# Substitutions in a minibinder against D-alanyl-D-alanine carboxypeptidase

The target was D-alanyl-D-alanine carboxypeptidase.

Target sequence: MNKIDTLHPLIREEVRQLVDHVNTTILTSNVKMIVTQTLRTNAEQRVLFLKRPKVTNADAGQSIHNYGLAFDFCLSDGKKAIWETNKDFDADKQSDWMEVVALFKSNDYVWGGDFKSINDKPHFEKTFGNTWKTLMTKKRDINGYVIL

Starting minibinder sequence: VFDEEAVIDILENFSDDYELEGLREVTDENGDTYSALLLTDKDTGKPKLVQYNRNTGRYEVYYFDDNDELVEEDMTEEEYKEAYPNMPILV

The predicted pose of the binder on its target:
């Protein structure tokens, strides 16, 4: 199953096209962007919330992932998954990770690496002016996605 | 870090008993890092979290039992292999 297929209908095709553009044009040979998580159900969020020591402050419905409006990624060089993002990083150098970040930010995605309280460098989201609090009050379409 | 072939294989060909919902490195509030799998048990439809603590070498498994109560398991690698023979070995 393609994890992009479970994203909210408003971003699903855009994310697919951006990931394809990254992997065909933006990144050099042998490095690819891999989407590793998209939609997370309320039950899944609940188990993450209950894990100790704590890995998240968000309970069910309190993560943008619960609405299909967020996704996580990593890079791969054809041999290893790459999660390290800030080694040798400075304003004058553009790593492959930061090339992906630049593309998604230019398409109005919010990058988790810019979060003040919890730095979440694999995370992107596009919420159309919503918070999880406003999303939880919205009506759902026939497939269960909030109507925006 | 995961081997890329293992990452692709985990994402595409995960166990018949589980659906893979997510794969990610996570950090807990104490600074320990984990290789984490978020799964759906196909028999129950309930989530399962499998975490390998890279700092300690131990596995942590979290899921809800038939009464929807959280079960927490903390295991050595050997105990994990015995309890979950069809699960991938994480790194």
């Amino acid at each position: 199953m393609n994890k992009i297929d479970t994203l909210h209908p408003l971003i699903r095709e855009e994310v697919r096209q951006l990931v394809d553009h990254v992997n065909t044009t933006i990144l050099t040979s042998n490095v690819k962007m891999i989407v590793t998580q998209t939609l997370r159900t309320n039950a899944e969020q609940r188990v993450l919330f209950l894990k100790r020591p704590k890995v998240t402050n968000a309970d069910a419905g309190q993560s943008i992932h619960n609405y299909g409006l967020a996704f996580d990624f990593c890079l791969s060089d054809g041999k290893k998954a790459i999660w390290e993002t800030n080694k040798d990083f400075d304003a004058d150098k553009q790593s492959d990770w930061m090339e992906v970040v630049a593309l998604f930010k230019s398409n109005d995605y919010v990058w988790g690496g810019d979060f003040k309280s919890i730095n979440d460098k694999p995370h992107f989201e596009k919420t159309f002016g919503n918070t999880w609090k406003t999303l939880m009050t919205k009506k759902r379409d026939i497939n269960g996605y909030v109507i925006l | 870090v995961f081997d890329e072939e293992a990452v692709i294989d985990i994402l595409e060909n995960f166990s018949d008993d589980y659906e893979l919902e997510g794969l990610r490195e996570v950090t807990d509030e104490n600074g320990d890092t984990y290789s984490a799998l978020l799964l759906t048990d196909k028999d129950t439809g309930k989530p399962k979290l499998v975490q390998y603590n890279r700092n300690t070498g131990r596995y942590e498994v979290y899921y809800f039992d038939d009464n929807d109560e959280l079960v927490e398991e903390d295991m050595t690698e050997e105990e994990y292999k015995e309890a979950y023979p069809n699960m991938p070995i994480l790194v």

All structures and effects on binding were computational predictions, not measurements.

## 1. E5D

The E5D mutant was predicted to bind better than the starting design and became the running best. This binder loop residue only grazed target K79, whether as glutamate or as the shorter aspartate, so its own contacts did not explain the gain. Nearby, binder V7 gained packing against target K80, which may reflect a small adjustment of the first helix.

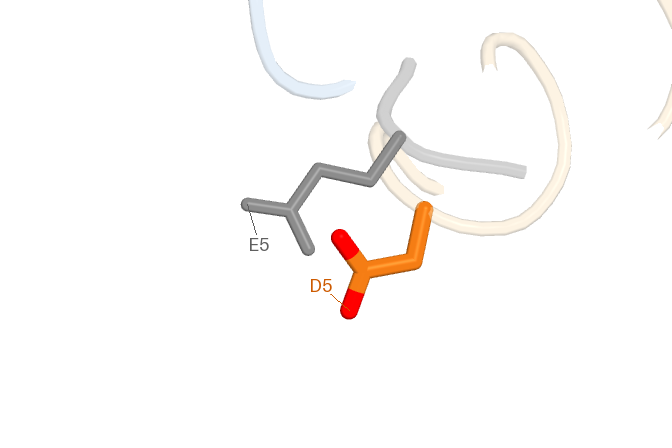
Binder substitution E5D, with no target residue near enough to be drawn; close-ups show the old side chain in gray, the new one in orange and any target residues in blue. In every panel, a dashed line is a polar contact in that particular model; only those that persist from model to model count as bonds in the text.

## 2. L70F

L70F was computed to be favorable and was carried forward with E5D. In the binder's fifth strand, leucine had packed against target L50 alone, whereas phenylalanine reached target V47, L50 and K51. The larger ring probably covered more of the nonpolar surface formed by this target helix and the hydrocarbon stem of the adjoining lysine. This apparently outweighed the loss of packing between binder R24 and target W83, and between binder Y34 and target K51.

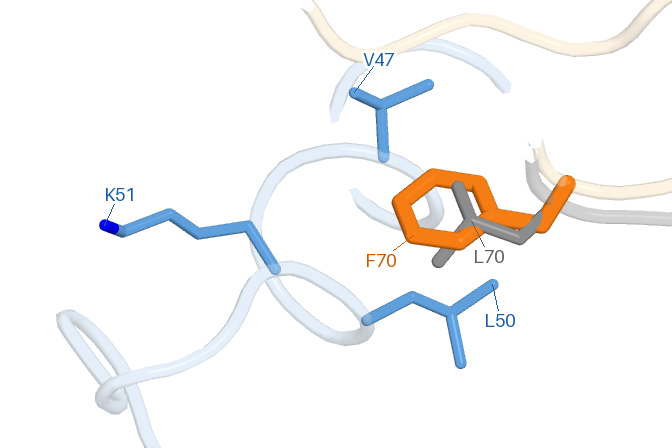
Binder substitution L70F with target V47, L50 and K51.

## 3. Q51N

Q51N left predicted binding about the same and was not kept. Glutamine in the binder's third strand had hydrogen-bonded to and packed against target K51, which the shorter asparagine scarcely reached. Other contacts may have compensated: binder Y34 packed against that lysine, binder Y62 hydrogen-bonded to it, and binder N30 met target P53.

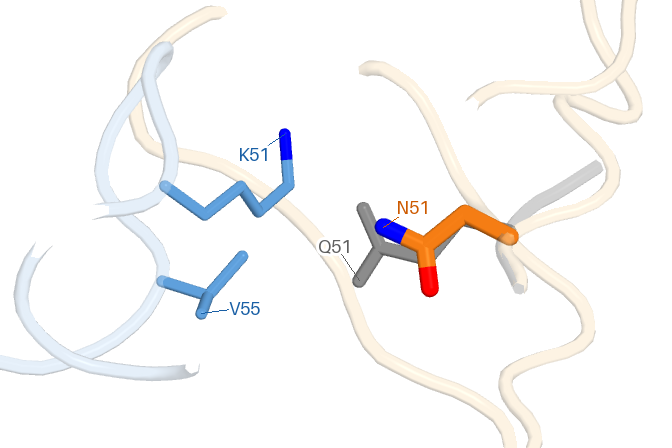
Binder substitution Q51N with target K51 and V55.

## 4. D28E

D28E was computed to be neutral, and the running best was unchanged. Aspartate in the binder's first strand had rested against target P53, but glutamate only brushed it. Neighboring binder E29 also lost its packing on target P53 and its main-chain pairing with target K54. These losses were possibly offset by new packing of binder L11 on target T36 and a hydrogen bond from binder T40 to target E44.

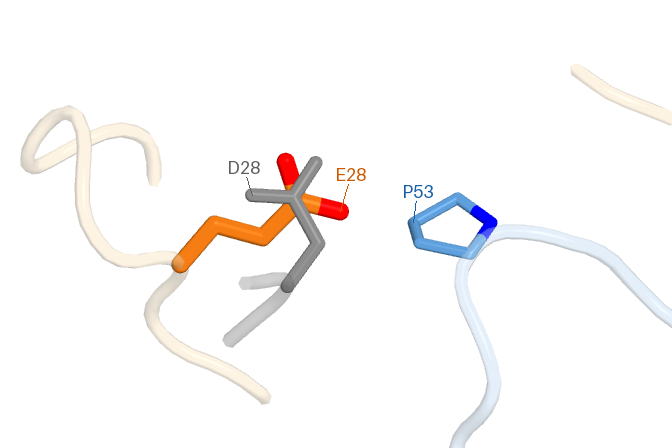
Binder substitution D28E with target P53, the old binder superimposed on the new pose.

## 5. L23N

The L23N mutant was predicted to bind worse and was discarded. Binder L23, in the first strand, had paired backbone to backbone with target T36. Asparagine retained a hydrogen bond from its backbone to that residue but lost the main-chain pairing. Asparagine favors strand conformations less than leucine does, which may have loosened this junction. New packing of binder F2 against target K32, S76 and D77 did not make up the difference.

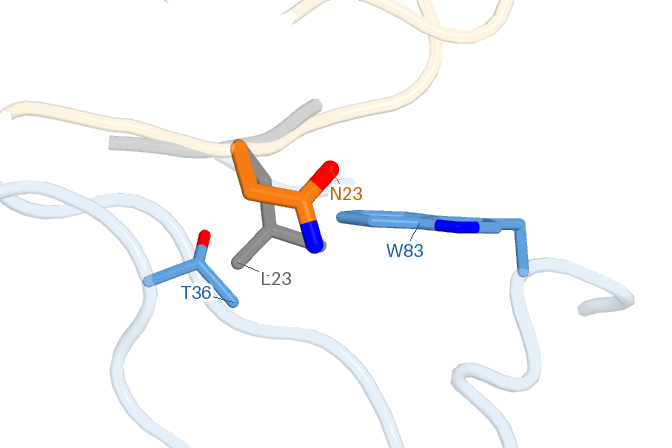
Binder substitution L23N with target T36 and W83.

## 6. L11I

L11I made no appreciable difference to predicted binding and was not adopted. Leucine in the binder's first helix had made only glancing contact with target I34, and isoleucine had no persistent contact with the target. There was apparently little to lose at this position.

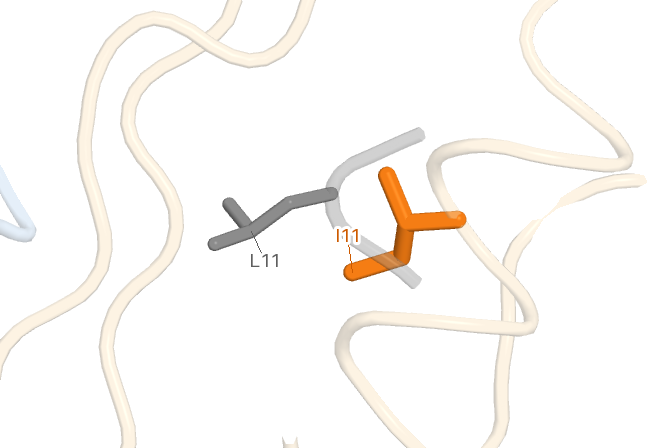
Binder substitution L11I, with the old binder superimposed on the new pose and no target residue near enough to be drawn.

## 7. L38Y

L38Y was computed to be strongly unfavorable and was rejected. Leucine in the binder's second strand had packed against target R40 and E44, whereas tyrosine lay against target Q37 and L48. Although arginine and glutamate are charged, their methylene groups offer a surface that suits a compact aliphatic side chain. The longer, rigid tyrosine probably could not fit the same space.

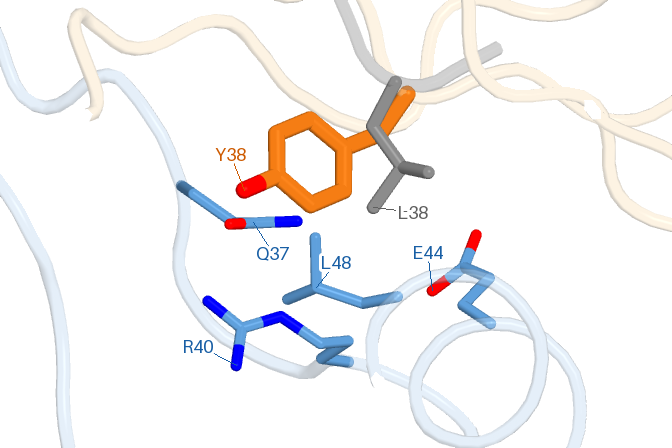
Binder substitution L38Y with target Q37, R40, E44 and L48.

## 8. F64Y

With F64Y, the design was predicted to bind worse, so phenylalanine was retained. From the binder's fourth strand, it had spanned target R46, V47 and L50, while tyrosine packed against V47 alone. Binder F70 also lost its packing on target K51, although binder Y34 and Y62 gained contacts with that lysine. The added hydroxyl, which is costly to bury without a partner, may have shifted the ring off the target helix.

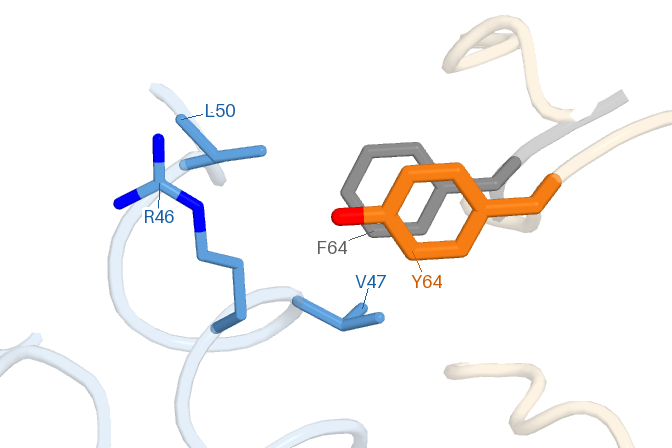
Binder substitution F64Y with target R46, V47 and L50.

## 9. L11Y

The L11Y mutant was predicted to bind about as well as the running best and was set aside. A marginal contact of the binder's leucine with target I34 gave way to marginal contacts of tyrosine with target M1 and T36. Together with L11I, this suggested that binder position 11 lay at the rim of the interface, with room for different shapes.

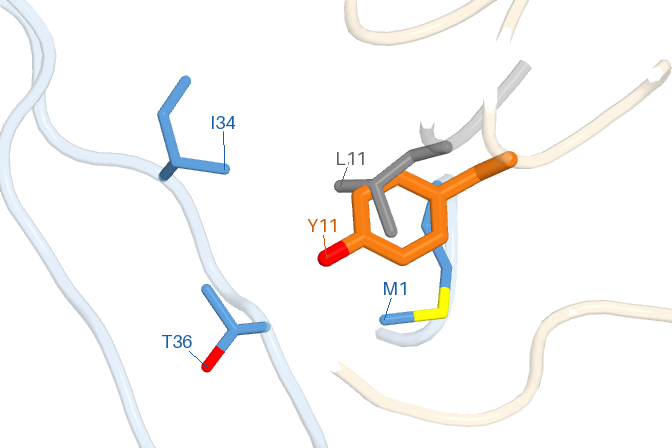
Binder substitution L11Y with target M1, I34 and T36.

## 10. F70S

The F70S mutant was predicted to bind far worse, and F70 stayed in the running best. The binder's ring had covered target V47, L50 and K51, but the small, polar serine hardly reached L50. Target K51 also lost its packing with binder L49 and its hydrogen bond with binder Q51, while gaining packing with binder Y34. Predicted binding thus rose from serine to leucine to phenylalanine, consistent with a need for a broad hydrophobic surface here.

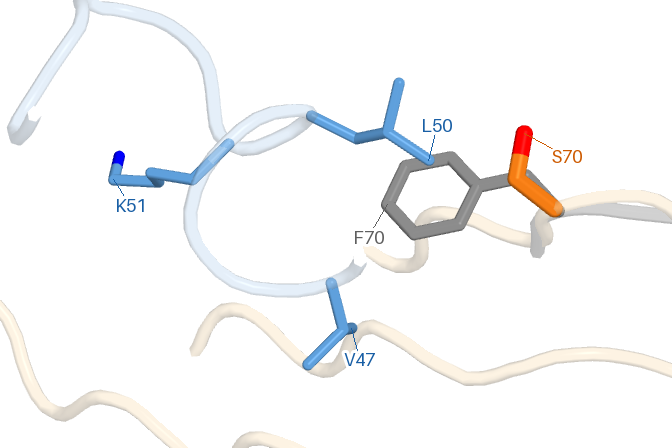
Binder substitution F70S with target V47, L50 and K51.

## 11. D3V and E21R

Together, D3V and E21R were computed to be favorable, and both joined E5D and L70F in the running best. Binder position 3, in a loop, had no lasting target contact before or after. In the binder's first strand, E21 had formed a salt bridge with target K3 but had also packed against the like-charged target E44. Arginine gave up the bridge to K3, kept the packing, and formed a salt bridge with E44 and a hydrogen bond to the backbone of target L39. Replacing repulsion with attraction was a plausible source of the gain, but neither substitution was tested alone.

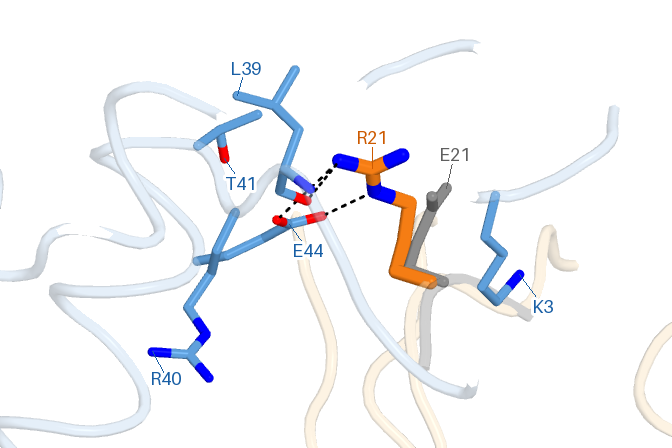
Binder substitution E21R with target K3, L39, R40, T41 and E44.

## 12. E4A

Predicted binding was essentially unchanged by E4A, which was not carried forward. The binder's loop glutamate had only skimmed target K79 and K80, and alanine made no stable contact. Despite the complementary charges, this loose pairing probably contributed little, as is common for charges surrounded by water.

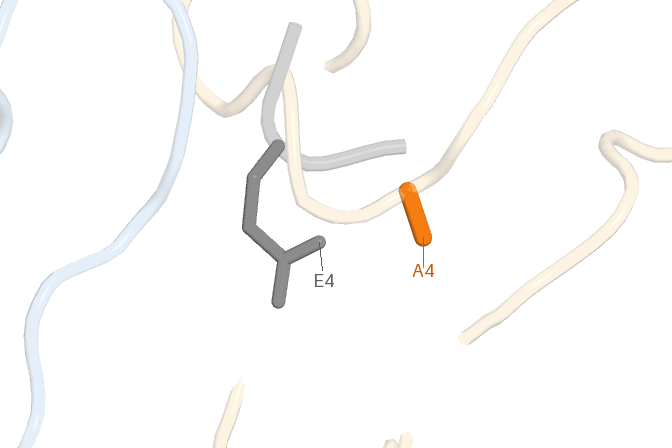
Binder substitution E4A, with the old binder overlaid on the new pose and no target residue close enough to show.

## 13. E4A and Q51N

Combining E4A with Q51N was computed to be neutral, and neither was kept. Binder position 4 lost its faint contacts with target K79 and K80, while binder position 51 went from hydrogen bonding and packing with target K51 to a light touch. The result agreed with those of the single mutants and suggested that neither original side chain was essential.

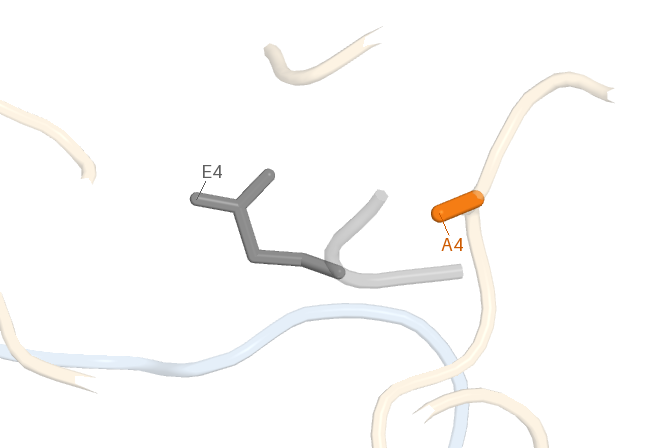
Binder substitution E4A in the double mutant, with the old binder overlaid on the new pose and no target residue close enough to show.

## 14. A36Q

A36Q had little effect on predicted binding, and the running best stood. Alanine in the binder's second strand had made no sustained target contact, and glutamine just reached target L48 and V55. The hydrogen bond between binder Q51 and target K51 was lost. The site seemed to accommodate a longer polar side chain without offering it a useful partner.

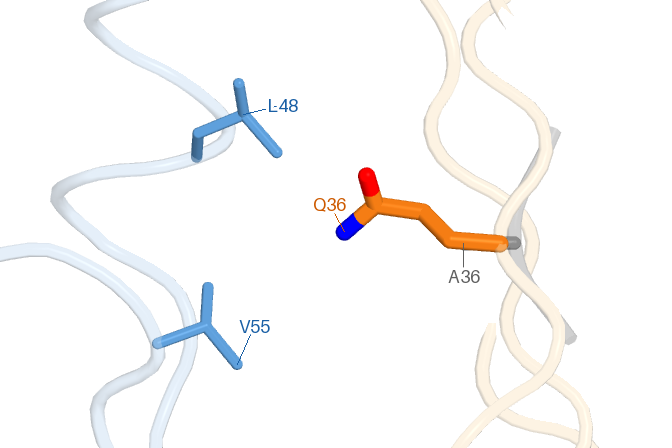
Binder substitution A36Q with target L48 and V55.

## 15. G22H

The G22H mutant was predicted to bind much worse and was discarded. Glycine in the binder's first strand had lain lightly against target K3, T36 and Q37. Histidine packed against and hydrogen-bonded to target Q37, but adjacent binder L23 lost its backbone hydrogen bonding to target T36, and binder L38 lost its packing on target R40. The absence of a side chain had probably allowed the two backbones to approach closely, and histidine appeared to wedge them apart.

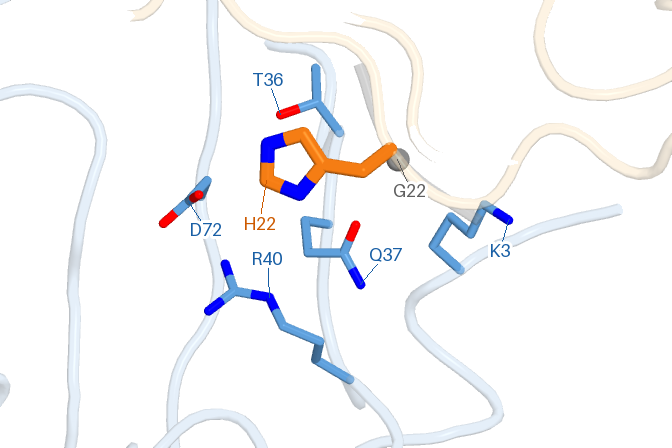
Binder substitution G22H with target K3, T36, Q37, R40 and D72.

## 16. E4A and I8E

The mutant carrying E4A and I8E was predicted to bind about as well as the running best and was not retained. Binder position 4 remained peripheral, grazing target K79 but no longer K80. In the binder's first helix, I8 had only brushed target I34, whereas glutamate packed against it and hydrogen-bonded to target S76. The cost of partly desolvating a carboxylate may have cancelled the benefit of these contacts.

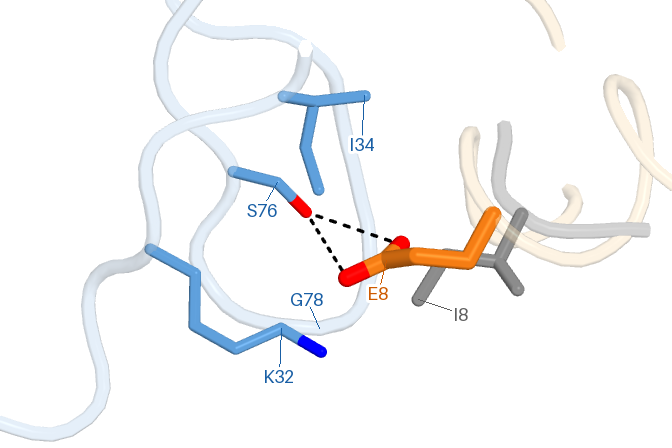
Binder substitution I8E with target K32, I34, S76 and G78.

## 17. R24N

R24N was computed to be roughly neutral, and arginine remained in the running best. From the binder's first strand, R24 had packed against target D72, W83 and P122 and formed salt bridges with target D72 and D120. Asparagine only hydrogen-bonded to D72. Elsewhere, target K51 gained a hydrogen bond with binder Y62 and lost its packing with binder F70. The contacts did not explain why so extensive a loss was tolerated.

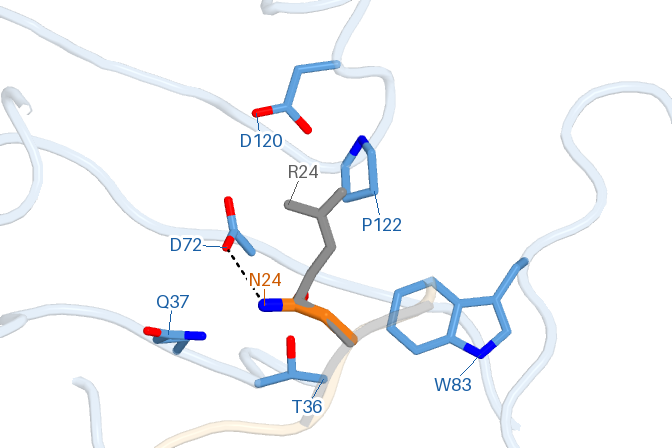
Binder substitution R24N with target T36, Q37, D72, W83, D120 and P122.

## 18. E4A and D43T

Pairing E4A with D43T left predicted binding about where it was, and neither was adopted. Binder position 4 stayed in slight contact with target K79 and K80, and binder position 43 had no consistent target contact as either residue. Both loop charges were probably too peripheral to matter.

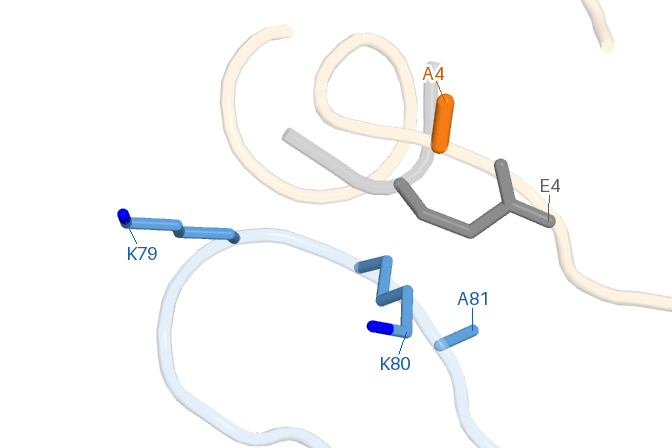
Binder substitution E4A with target K79, K80 and A81.

## Final design

The best design overall was mutant 11, which carried D3V, E5D, E21R and L70F. It was predicted to bind far better than the starting design, and its interface was modelled with confidence.

Final sequence: VFVEDAVIDILENFSDDYELRGLREVTDENGDTYSALLLTDKDTGKPKLVQYNRNTGRYEVYYFDDNDEFVEEDMTEEEYKEAYPNMPILV

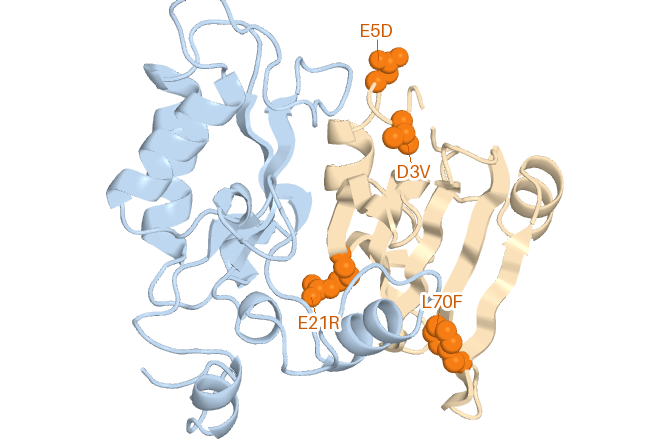
The final complex, with the target in pale blue, the binder in pale orange and the side chains that differ from the start as orange spheres.

## What the predictions favored

The predictions favored well-fitted hydrophobic side chains along the target surface from R40 to K51. Phenylalanine was preferred at binder positions 64 and 70, over target V47 and L50, and leucine at binder position 38, against target R40 and E44. Binder P47 and L49 also packed on this surface but were not varied. A close backbone approach to target T36 appeared important too, with glycine at binder position 22 and leucine at 23. Arginine at binder position 21 complemented target E44, although its predicted benefit was seen only together with D3V, and aspartate was preferred at binder position 5 for no clear structural reason.

The changes to avoid were a small polar residue at binder position 70 and a bulky ring at 22 or 38, followed by tyrosine at 64 and asparagine at 23. The substitutions tried at binder positions 4, 8, 11, 24, 28, 36, 43 and 51 made little computed difference, even when they added or removed polar contacts. Overall, the predictions favored extending nonpolar coverage of the target helix while preserving the backbone pairing at target T36.